The target is an AcrR family transcriptional regulator from Bifidobacterium, possibly a single domain of it. The site was a largely helical surface, with hydrophobic side chains set among polar and charged ones.

Target sequence: MDDQQLDALHKIRVILRYSLTDAGHAKVTRAVEPSLDDPMTFSANMRFWREQLPQMWLQLIDEGAADGSIVTQYPREASQLLALLLNYWLLPHFYPASKAECRHRVQCLATMMEAIGVPLFDDELVELMVNSAIVACESDK

Starting antibody Fv: VH: QVKLQQSGAEFVKAGASVKLSCKTSGYTRTNYYIHWVKQSPGQGLEWIGEIGPDNGYTNYNQKFKGKATLTVDKSSSTAYMHLNSLTSEDSAVYYCTSKPITFNSWGQGTTVTVSS VL: DIELTQSPLSLPVSLGDQASISCTSSQSLSVTRFFGFLHWYLQKPGQSPKLLIYTAILRASGVPDRFSGSGSGTDFTLKISRVEAADLGIYFCSQGQGSPPTFGGGTKLEIK

Co-folded model of the target and the binder:
């Protein structure tokens, strides 16, 4: 009855959970990791994170404004930061980190997004991000 | 919520040009790109290009560079596609679409028929 | 260009059947940390395409739950759990990750 349509906040969470837990996606992500510093690959990824991915987030954030699940004065900025920070800043390939440091960064992102009205990162999603097989925060000491 | 209204059918001779329009309504807050797609009889869908309604930034499928030119008039919330030097290969239905993720945001299509 | 190959090209069904349509990409549609853009559309005769599924797994507004999408990387699937007459038409997958965006060649869902 209510499970046919999620509100937009939960749609964003579904996308992120699927990306973090899908074994096929994890396999592809590991296979491309050695290529991330290749100038052509990096340029293509940055273009996608700058131009295409924020448009998808913005559509969902605007949907959330309409359904009341996301209330923000910064819908464009939230969409851009989410695309950049999730794919670049939180990837230990680009910003090496221990597992504890990864947790701190994810908690920081969660706090920042909540502060601007996009309370996307619940406790479950934070733990999935930190423990993701896709992003190896391997320096657990 | 976002609606795309396209201009009417075009019946033109080979060698002529045509300018198709796509007016958006409900576009008050979002800067979704407007995309153009060609559907020929017996062929699938082909992406032509996109234009940003706020910044005029364009990106074209290489196949359509020189054939199609995209513009936007912000004051009327209308995107345009100019097709030049028409041939029978350009006879098709042309759609505009806003990035279609959260809305059923395809225009109704504009049929262009090019006669020899 | 990223090619999308749909299978089958024609899918004859009886009403009430399950249907499964595949879309295979010539390049991975996954990006690091984030799932890429693979979408599904239905085009009925005389109509414009209508979005069914976006980002591989999310149903568009008003799309019944008998439609579901799955997949990642290069292999994606659209399933219809119980085909109704309103579901007949041509299904297209599309990707917006690479430049240019591309569409699959279509799968015609039709009555046996």
């Amino acid at each position: 009855m209510d499970d046919q349509q999620l509100d937009a906040l939960h749609k964003i969470r579904v996308i992120l959970r699927y990306s973090l837990t899908d074994a096929g996606h994890a396999k592809v992500t590991r296979a491309v990791e050695p290529s991330l510093d290749d100038p052509m690959t990096f340029s293509a990824n940055m273009r996608f994170w700058r131009e295409q991915l924020p448009q998808m987030w913005l559509q969902l954030i605007d949907e959330g404004a309409a359904d009341g699940s996301i209330v923000t004065q910064y819908p464009r900025e939230a969409s851009q930061l989410l695309a950049l920070l999730l794919n670049y800043w939180l990837l230990p390939h680009f910003y090496p980190a221990s597992k504890a440091e990864c947790r701190h960064r994810v908690q920081c992102l969660a706090t920042m997004m909540e502060a601007i009205g996009v309370p996307l990162f619940d406790d479950e999603l934070v733990e999935l991000m930190v423990n993701s097989a896709i992003v190896a925060c391997e320096s657990d000491k | 919520q976002v609606k795309l209204q396209q201009s009417g059918a075009e019946f033109v001779k080979a060698g002529a040009s045509v300018k198709l329009s796509c007016k958006t309504s409900g576009y008050t807050r979002t800067n979704y790109y407007i995309h153009w797609v060609k559907q020929s009889p017996g062929q699938g869908l082909e992406w032509i290009g996109e234009i940003g309604p706020d910044n005029g930034y364009t990106n074209y499928n290489q196949k359509f560079k020189g054939k199609a030119t995209l513009t936007v008039d912000k004051s009327s919330s209308t995107a345009y596609m100019h097709l030049n030097s028409l041939t029978s290969e350009d006879s098709a239905v042309y759609y505009c679409t806003s990035k279609p993720i959260t809305f059923n945001s395809w225009g109704q299509g504009t049929t262009v028929t090019v006669s020899s | 260009d990223i090619e999308l190959t749909q299978s089958p090209l024609s899918l004859p069904v009886s009403l009430g059947d399950q249907a499964s349509i595949s879309c295979t990409s010539s390049q991975s549609l996954s990006v690091t940390r984030f799932f890429g853009f693979l979408h599904w559309y239905l085009q009925k005769p005389g109509q414009s395409p209508k979005l069914l599924i976006y980002t591989a797994i999310l149903r568009a507004s008003g799309v019944p739950d008998r439609f579901s999408g799955s997949g990642s990387g290069t292999d994606f699937t659209l399933k219809i759990s119980r085909v109704e007459a309103a579901d007949l038409g041509i299904y297209f997958c599309s990707q917006g990750q690479g430049s240019p965006p591309t569409f699959g060649g279509g799968t015609k869902l039709e009555i046996k």

All structures and outcomes here were computed rather than measured, and they reflect how a model scored each interface as a prediction of binding. H: and L: mark the antibody's heavy and light chains, each numbered sequentially, and unprefixed residues belong to the target. Each candidate was built on the best design so far, and its mutations were kept only if it scored above that design.

The first candidate, H:Glu50→Asp + L:Phe34→Ile + L:Phe37→Tyr, scored below the starting design. In CDR-L1, L:Ile34 lay against Leu53 instead of Leu16, while L:Tyr37 kept Phe48, Leu53 and Met56 but lost Gln52. Neither acid at H:50 made steady contact. The altered light-chain packing was a plausible cause, though no mutation was isolated.

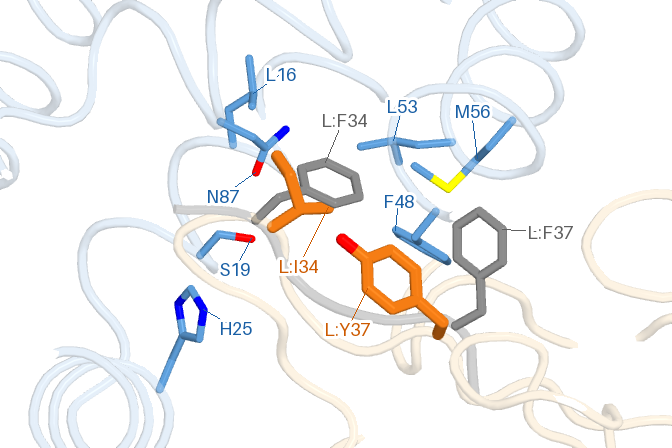
L:Phe34→Ile + L:Phe37→Tyr, with old side chains gray, new ones orange, and target residues including Leu16, Phe48 and Leu53 blue. Only one of the repeated predictions is pictured each time, with dashes for its possible hydrogen bonds; only those that persist from model to model count as bonds in the text.

H:Asn31→Gln + H:Pro100→Thr scored about level with the start. The threonine hydrogen-bonded to Gln59, but the glutamine left Arg76, and H:Tyr32 lost both Gln59 and Asp62. Gains and losses apparently cancelled.

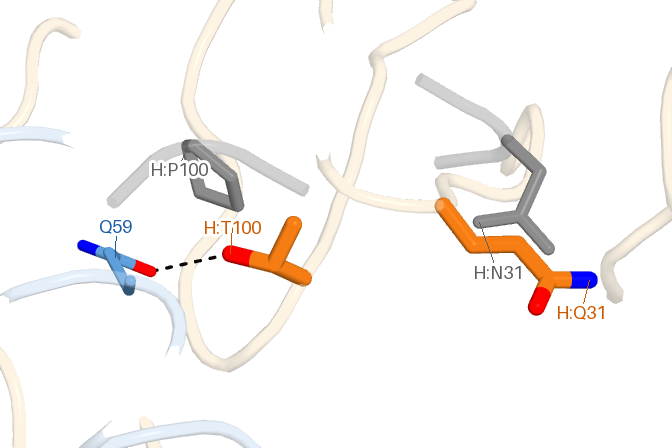
H:Asn31→Gln + H:Pro100→Thr with Gln59, the old binder overlaid on the new pose.

With H:Ile101→Leu + L:Phe37→His, the design scored below the start. Leucine preserved the packing against Met56, whereas histidine held Phe48 and Met56 but gave up Gln52 and Leu53. A polar ring may have suited this greasy patch poorly, although the leucine could also have contributed.

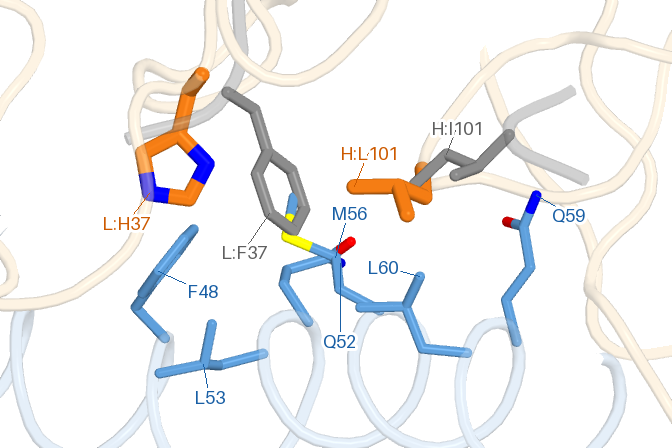
H:Ile101→Leu + L:Phe37→His among Phe48, Gln52, Leu53 and Met56.

H:Arg29→Tyr + H:Tyr57→Phe made little difference to the score. H:Tyr29 replaced a salt bridge to Asp62 with a hydrogen bond and rested against Asp62, Ala65 and Pro75, perhaps an even trade of charge for surface. H:57 had hardly reached the target to begin with.

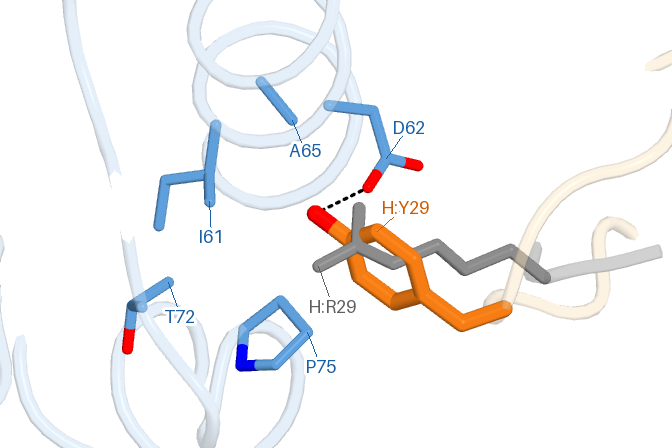
H:Arg29→Tyr beside Asp62, Ala65 and Pro75.

H:Asn31→Asp scored on a par with the start. Aspartate stayed against Arg76 and added a salt bridge to it. Charges must shed water to pair up, which may explain why an attractive-looking contact brought no predicted gain.

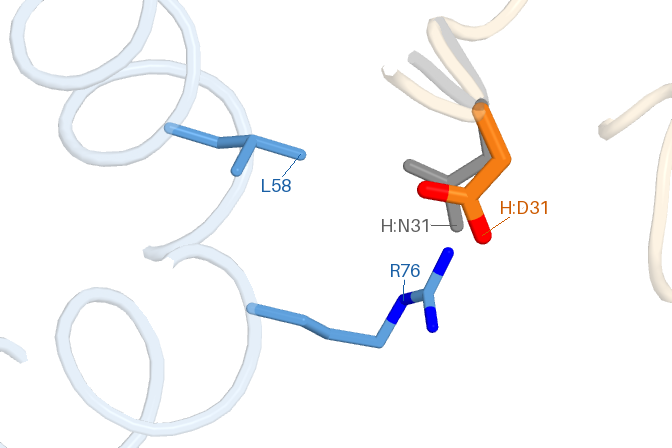
H:Asn31→Asp with Leu58 and Arg76.

L:Phe37→Val left the score essentially unchanged. Valine retained only Phe48, but nearby L:Thr32 picked up Leu53 and H:Ile101 picked up Gln52. Neighbours seemed able to cover for a smaller hydrophobic residue here.

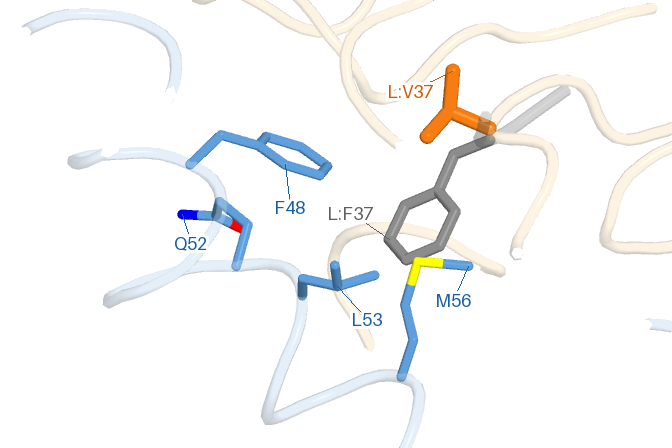
L:Phe37→Val facing Phe48, Gln52, Leu53 and Met56.

The candidate H:Tyr32→Phe + L:Val31→Leu + L:Leu58→Phe scored far below the start. It could not be placed reliably on the target, so only the old contacts offered clues. H:Tyr32 had hydrogen-bonded to Asp62, L:Leu58 had nestled against Lys11, Val14 and Ile15, and L:Val31 had lacked a steady partner. A missing hydroxyl or crowding by a larger side chain might have been responsible.

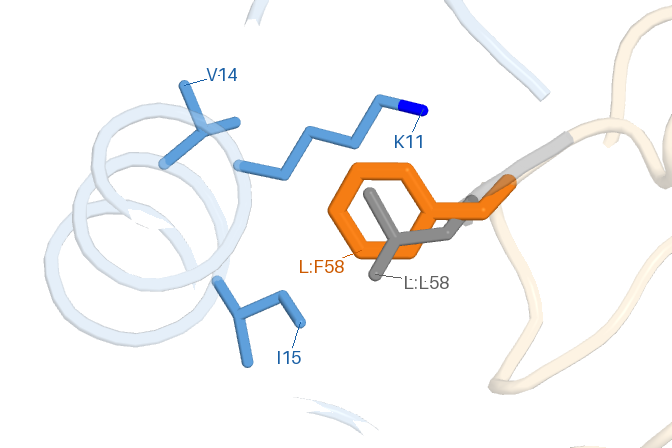
L:Leu58→Phe with Lys11, Val14 and Ile15.

H:Thr30→Ser scored much like the start. Threonine had only grazed Leu58 and Asp62, and serine formed a hydrogen bond to the latter. That bond was perhaps worth little more than one to water.

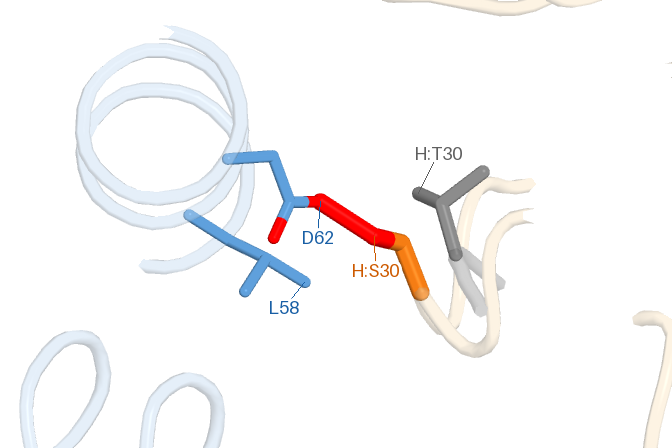
H:Thr30→Ser near Leu58 and Asp62.

H:Thr102→Trp + L:Thr32→Ser scored above the start and became the best design so far. In CDR-H3, threonine had touched only Gln59, while tryptophan spread across Met56, Gln59 and Leu60. L:Ser32 settled against Leu53, whereas its predecessor had skimmed Thr29 and Asn87. Covering hydrophobic helix surface with a broad ring probably helped, but the two contributions could not be separated.

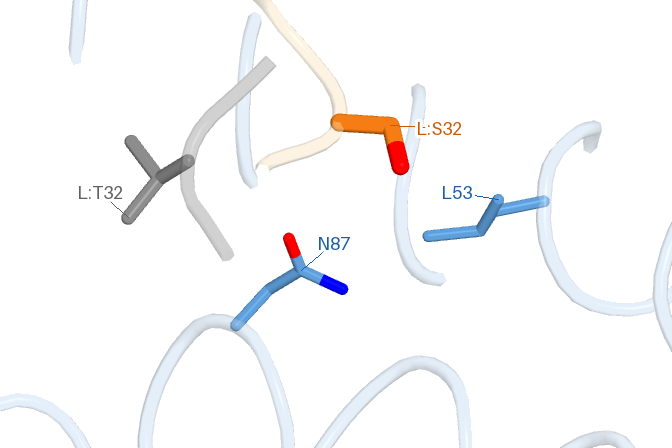
L:Thr32→Ser with Leu53 and Asn87, the old binder overlaid on the new pose.

Adding L:Ile57→Asp + L:Gln97→His gave a candidate that scored far below the best design so far. No dependable model of the complex emerged. The isoleucine had leaned on Tyr18 and the glutamine on Phe48. Putting a charge against the largely nonpolar surface around Tyr18 was a likely problem, though the histidine could not be cleared.

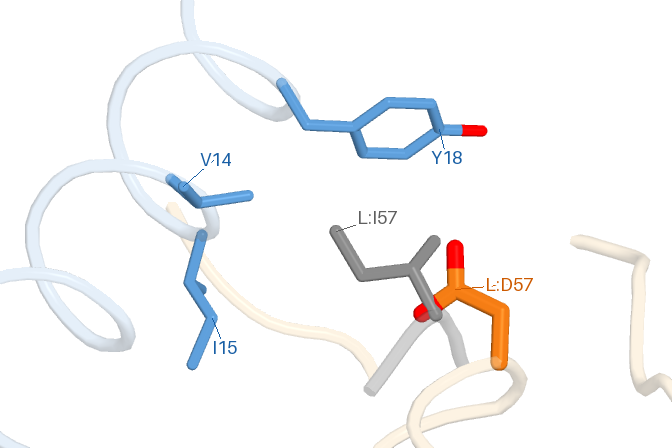
L:Ile57→Asp with Val14, Ile15 and Tyr18.

L:Gly96→Phe scored above the best design so far and was carried forward. Glycine, in CDR-L3, had scarcely reached Phe48 and Gln52. Phenylalanine lay against Gln52 and hydrogen-bonded to it through its own backbone, and H:Ile101 also gained contact with Gln52. This mutation came alone, so the credit was its own, presumably for filling unused space.

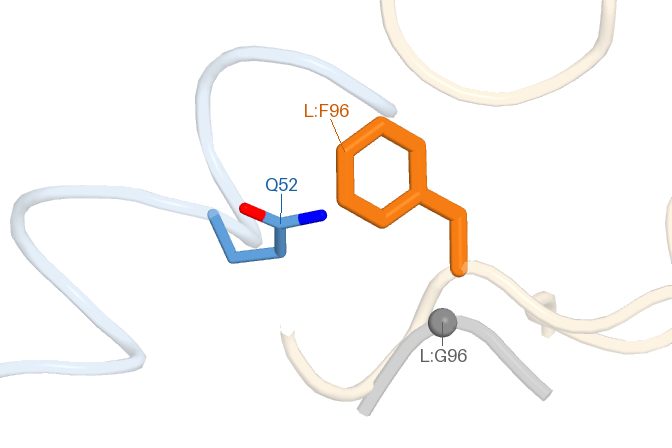
L:Gly96→Phe next to Gln52.

The pair H:Arg29→Tyr + L:Arg33→Pro scored below this updated design. L:Arg33 had made backbone hydrogen bonds to His25 and Asn87, touched Thr29, Leu91 and Ile134, and bonded to the Ile134 backbone. Proline, short and lacking a backbone NH, kept some packing but only the His25 bond. H:Tyr29 gave up the Asp62 salt bridge, but it had been tolerated earlier, so suspicion fell mainly on the proline.

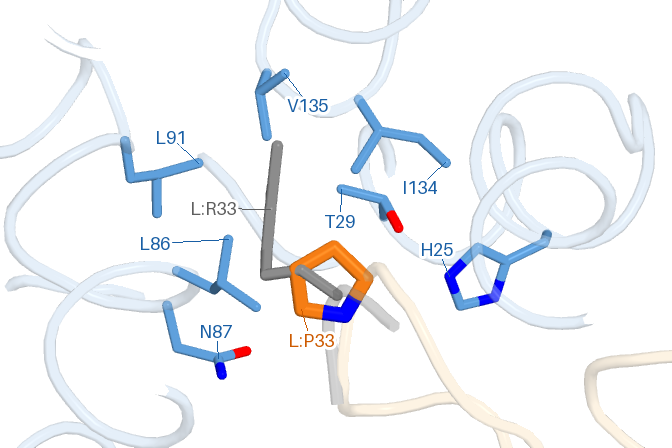
L:Arg33→Pro among His25, Asn87, Leu91 and Ile134.

H:Arg29→Tyr + L:Arg33→Pro + L:Ser99→Asn scored far below the best design so far. Here the proline lost Ile134 altogether, and both H:Ile101 and L:Phe96 stopped packing against Gln52. Only L:Asn99 distinguished this candidate from the previous one, yet neither residue at that position made steady contact, so any effect was presumably indirect.

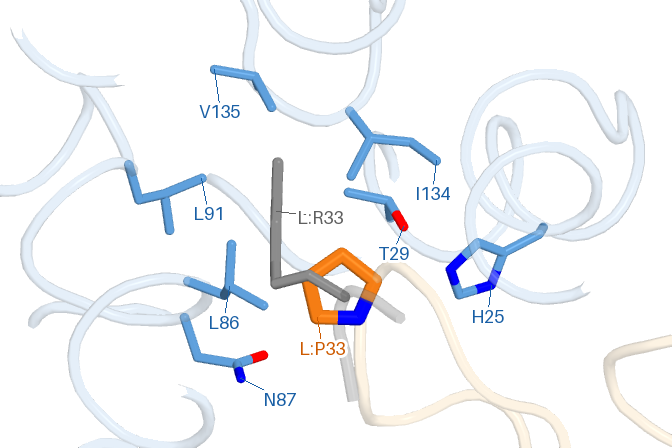
L:Arg33→Pro in the triple mutant, with His25, Thr29, Asn87 and Ile134.

On its own, L:Phe34→Thr scored far below the best design so far. The ring had sat among Leu16, Ser19, Leu20 and Leu86. Threonine kept Leu16 and Leu86 and made a backbone hydrogen bond to Ser19, but lost the packing against Ser19 and Leu20. L:Arg33 and L:Ser72 also lost their bonds to His25. A small polar residue apparently left this hydrophobic pocket underfilled.

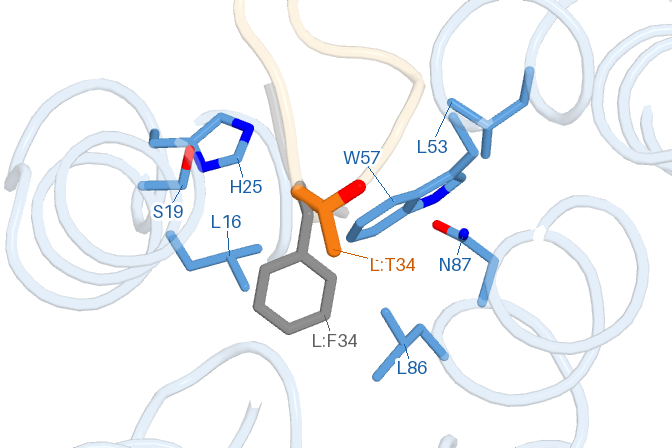
L:Phe34→Thr with Leu16, Ser19, His25 and Leu86.

With L:Ser32→Leu + L:Gly36→Ala + L:Tyr54→Phe, the score fell far below that of the best design so far. Leucine added Phe48 to the Leu53 contact, but L:Val31 lost Phe48, and alanine lost glycine's faint touch on Met56. Removing the hydroxyl of framework residue L:Tyr54 erased its hydrogen bonds to Lys11 and Glu63. Those lost bonds, crowding within CDR-L1, or both could have caused the drop.

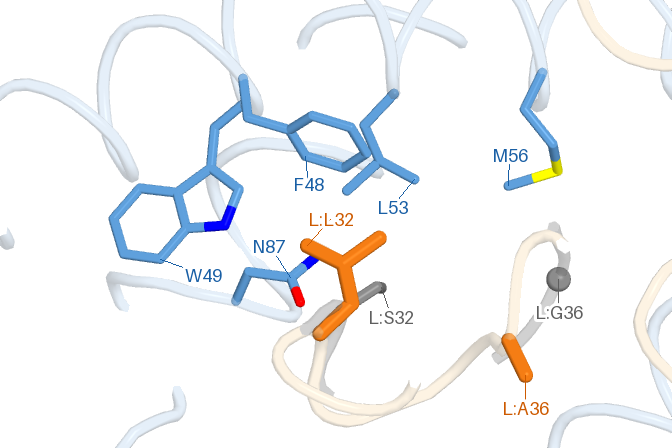
L:Ser32→Leu + L:Gly36→Ala near Phe48, Trp49, Leu53 and Met56.

H:Arg29→Lys + H:Lys99→Arg + L:Phe96→Tyr scored above the best design so far and replaced it. H:Lys29 let go of Asp62 and Pro75, while H:Arg99 took over the Asp62 salt bridge and lay along Gln59, which lysine had only brushed. L:Tyr96 kept the same contacts with Gln52. Moving the salt bridge into CDR-H3 may have helped, although none of the three was tested alone.

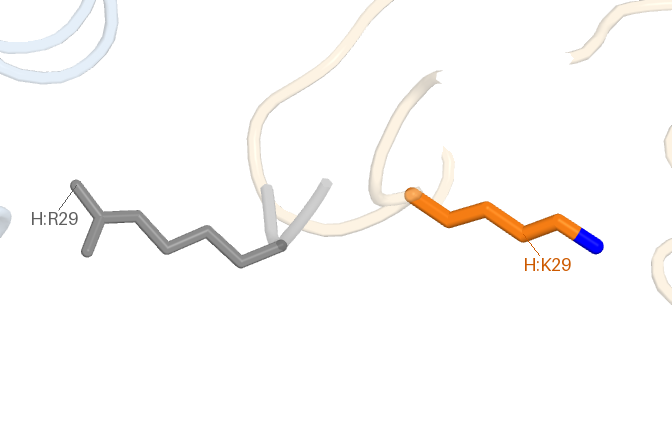
H:Arg29→Lys, the old binder overlaid on the new pose, with no target residue near enough to draw.

That candidate was the best overall and scored far above the start. It carried H:Arg29→Lys + H:Lys99→Arg + H:Thr102→Trp + L:Thr32→Ser + L:Gly96→Tyr.

Final design: VH: QVKLQQSGAEFVKAGASVKLSCKTSGYTKTNYYIHWVKQSPGQGLEWIGEIGPDNGYTNYNQKFKGKATLTVDKSSSTAYMHLNSLTSEDSAVYYCTSRPIWFNSWGQGTTVTVSS VL: DIELTQSPLSLPVSLGDQASISCTSSQSLSVSRFFGFLHWYLQKPGQSPKLLIYTAILRASGVPDRFSGSGSGTDFTLKISRVEAADLGIYFCSQYQGSPPTFGGGTKLEIK

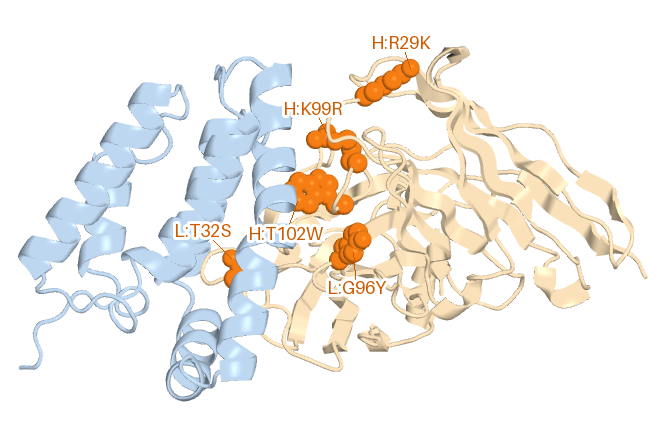
The final complex, with the target pale blue, the antibody pale orange and the mutated side chains as orange spheres.

The predictions favored hydrophobic coverage of the target's helices. The clearest evidence, from single mutations, supported an aromatic ring at L:34, among Leu16, Leu20 and Leu86, and another at L:96, against Gln52. Combined mutations supported tryptophan at H:102 over Gln59 and Leu60, serine at L:32 beside Leu53, and arginine at H:99 paired with Asp62. Less directly, the results argued for keeping aliphatic L:Ile57 and L:Leu58 on the Val14 and Ile15 patch, the hydroxyl of L:Tyr54, and the long reach of L:Arg33.

The predictions disfavored a small polar residue at L:34 and, with the blame less certain, proline at L:33, a negative charge at L:57 and extra bulk at L:31, L:32, L:36 or L:58. L:37 tolerated a smaller hydrophobic residue, while more polar rings there appeared only in lower-scoring candidates. An added hydrogen bond or salt bridge from CDR-H1 was not enough to improve predicted binding.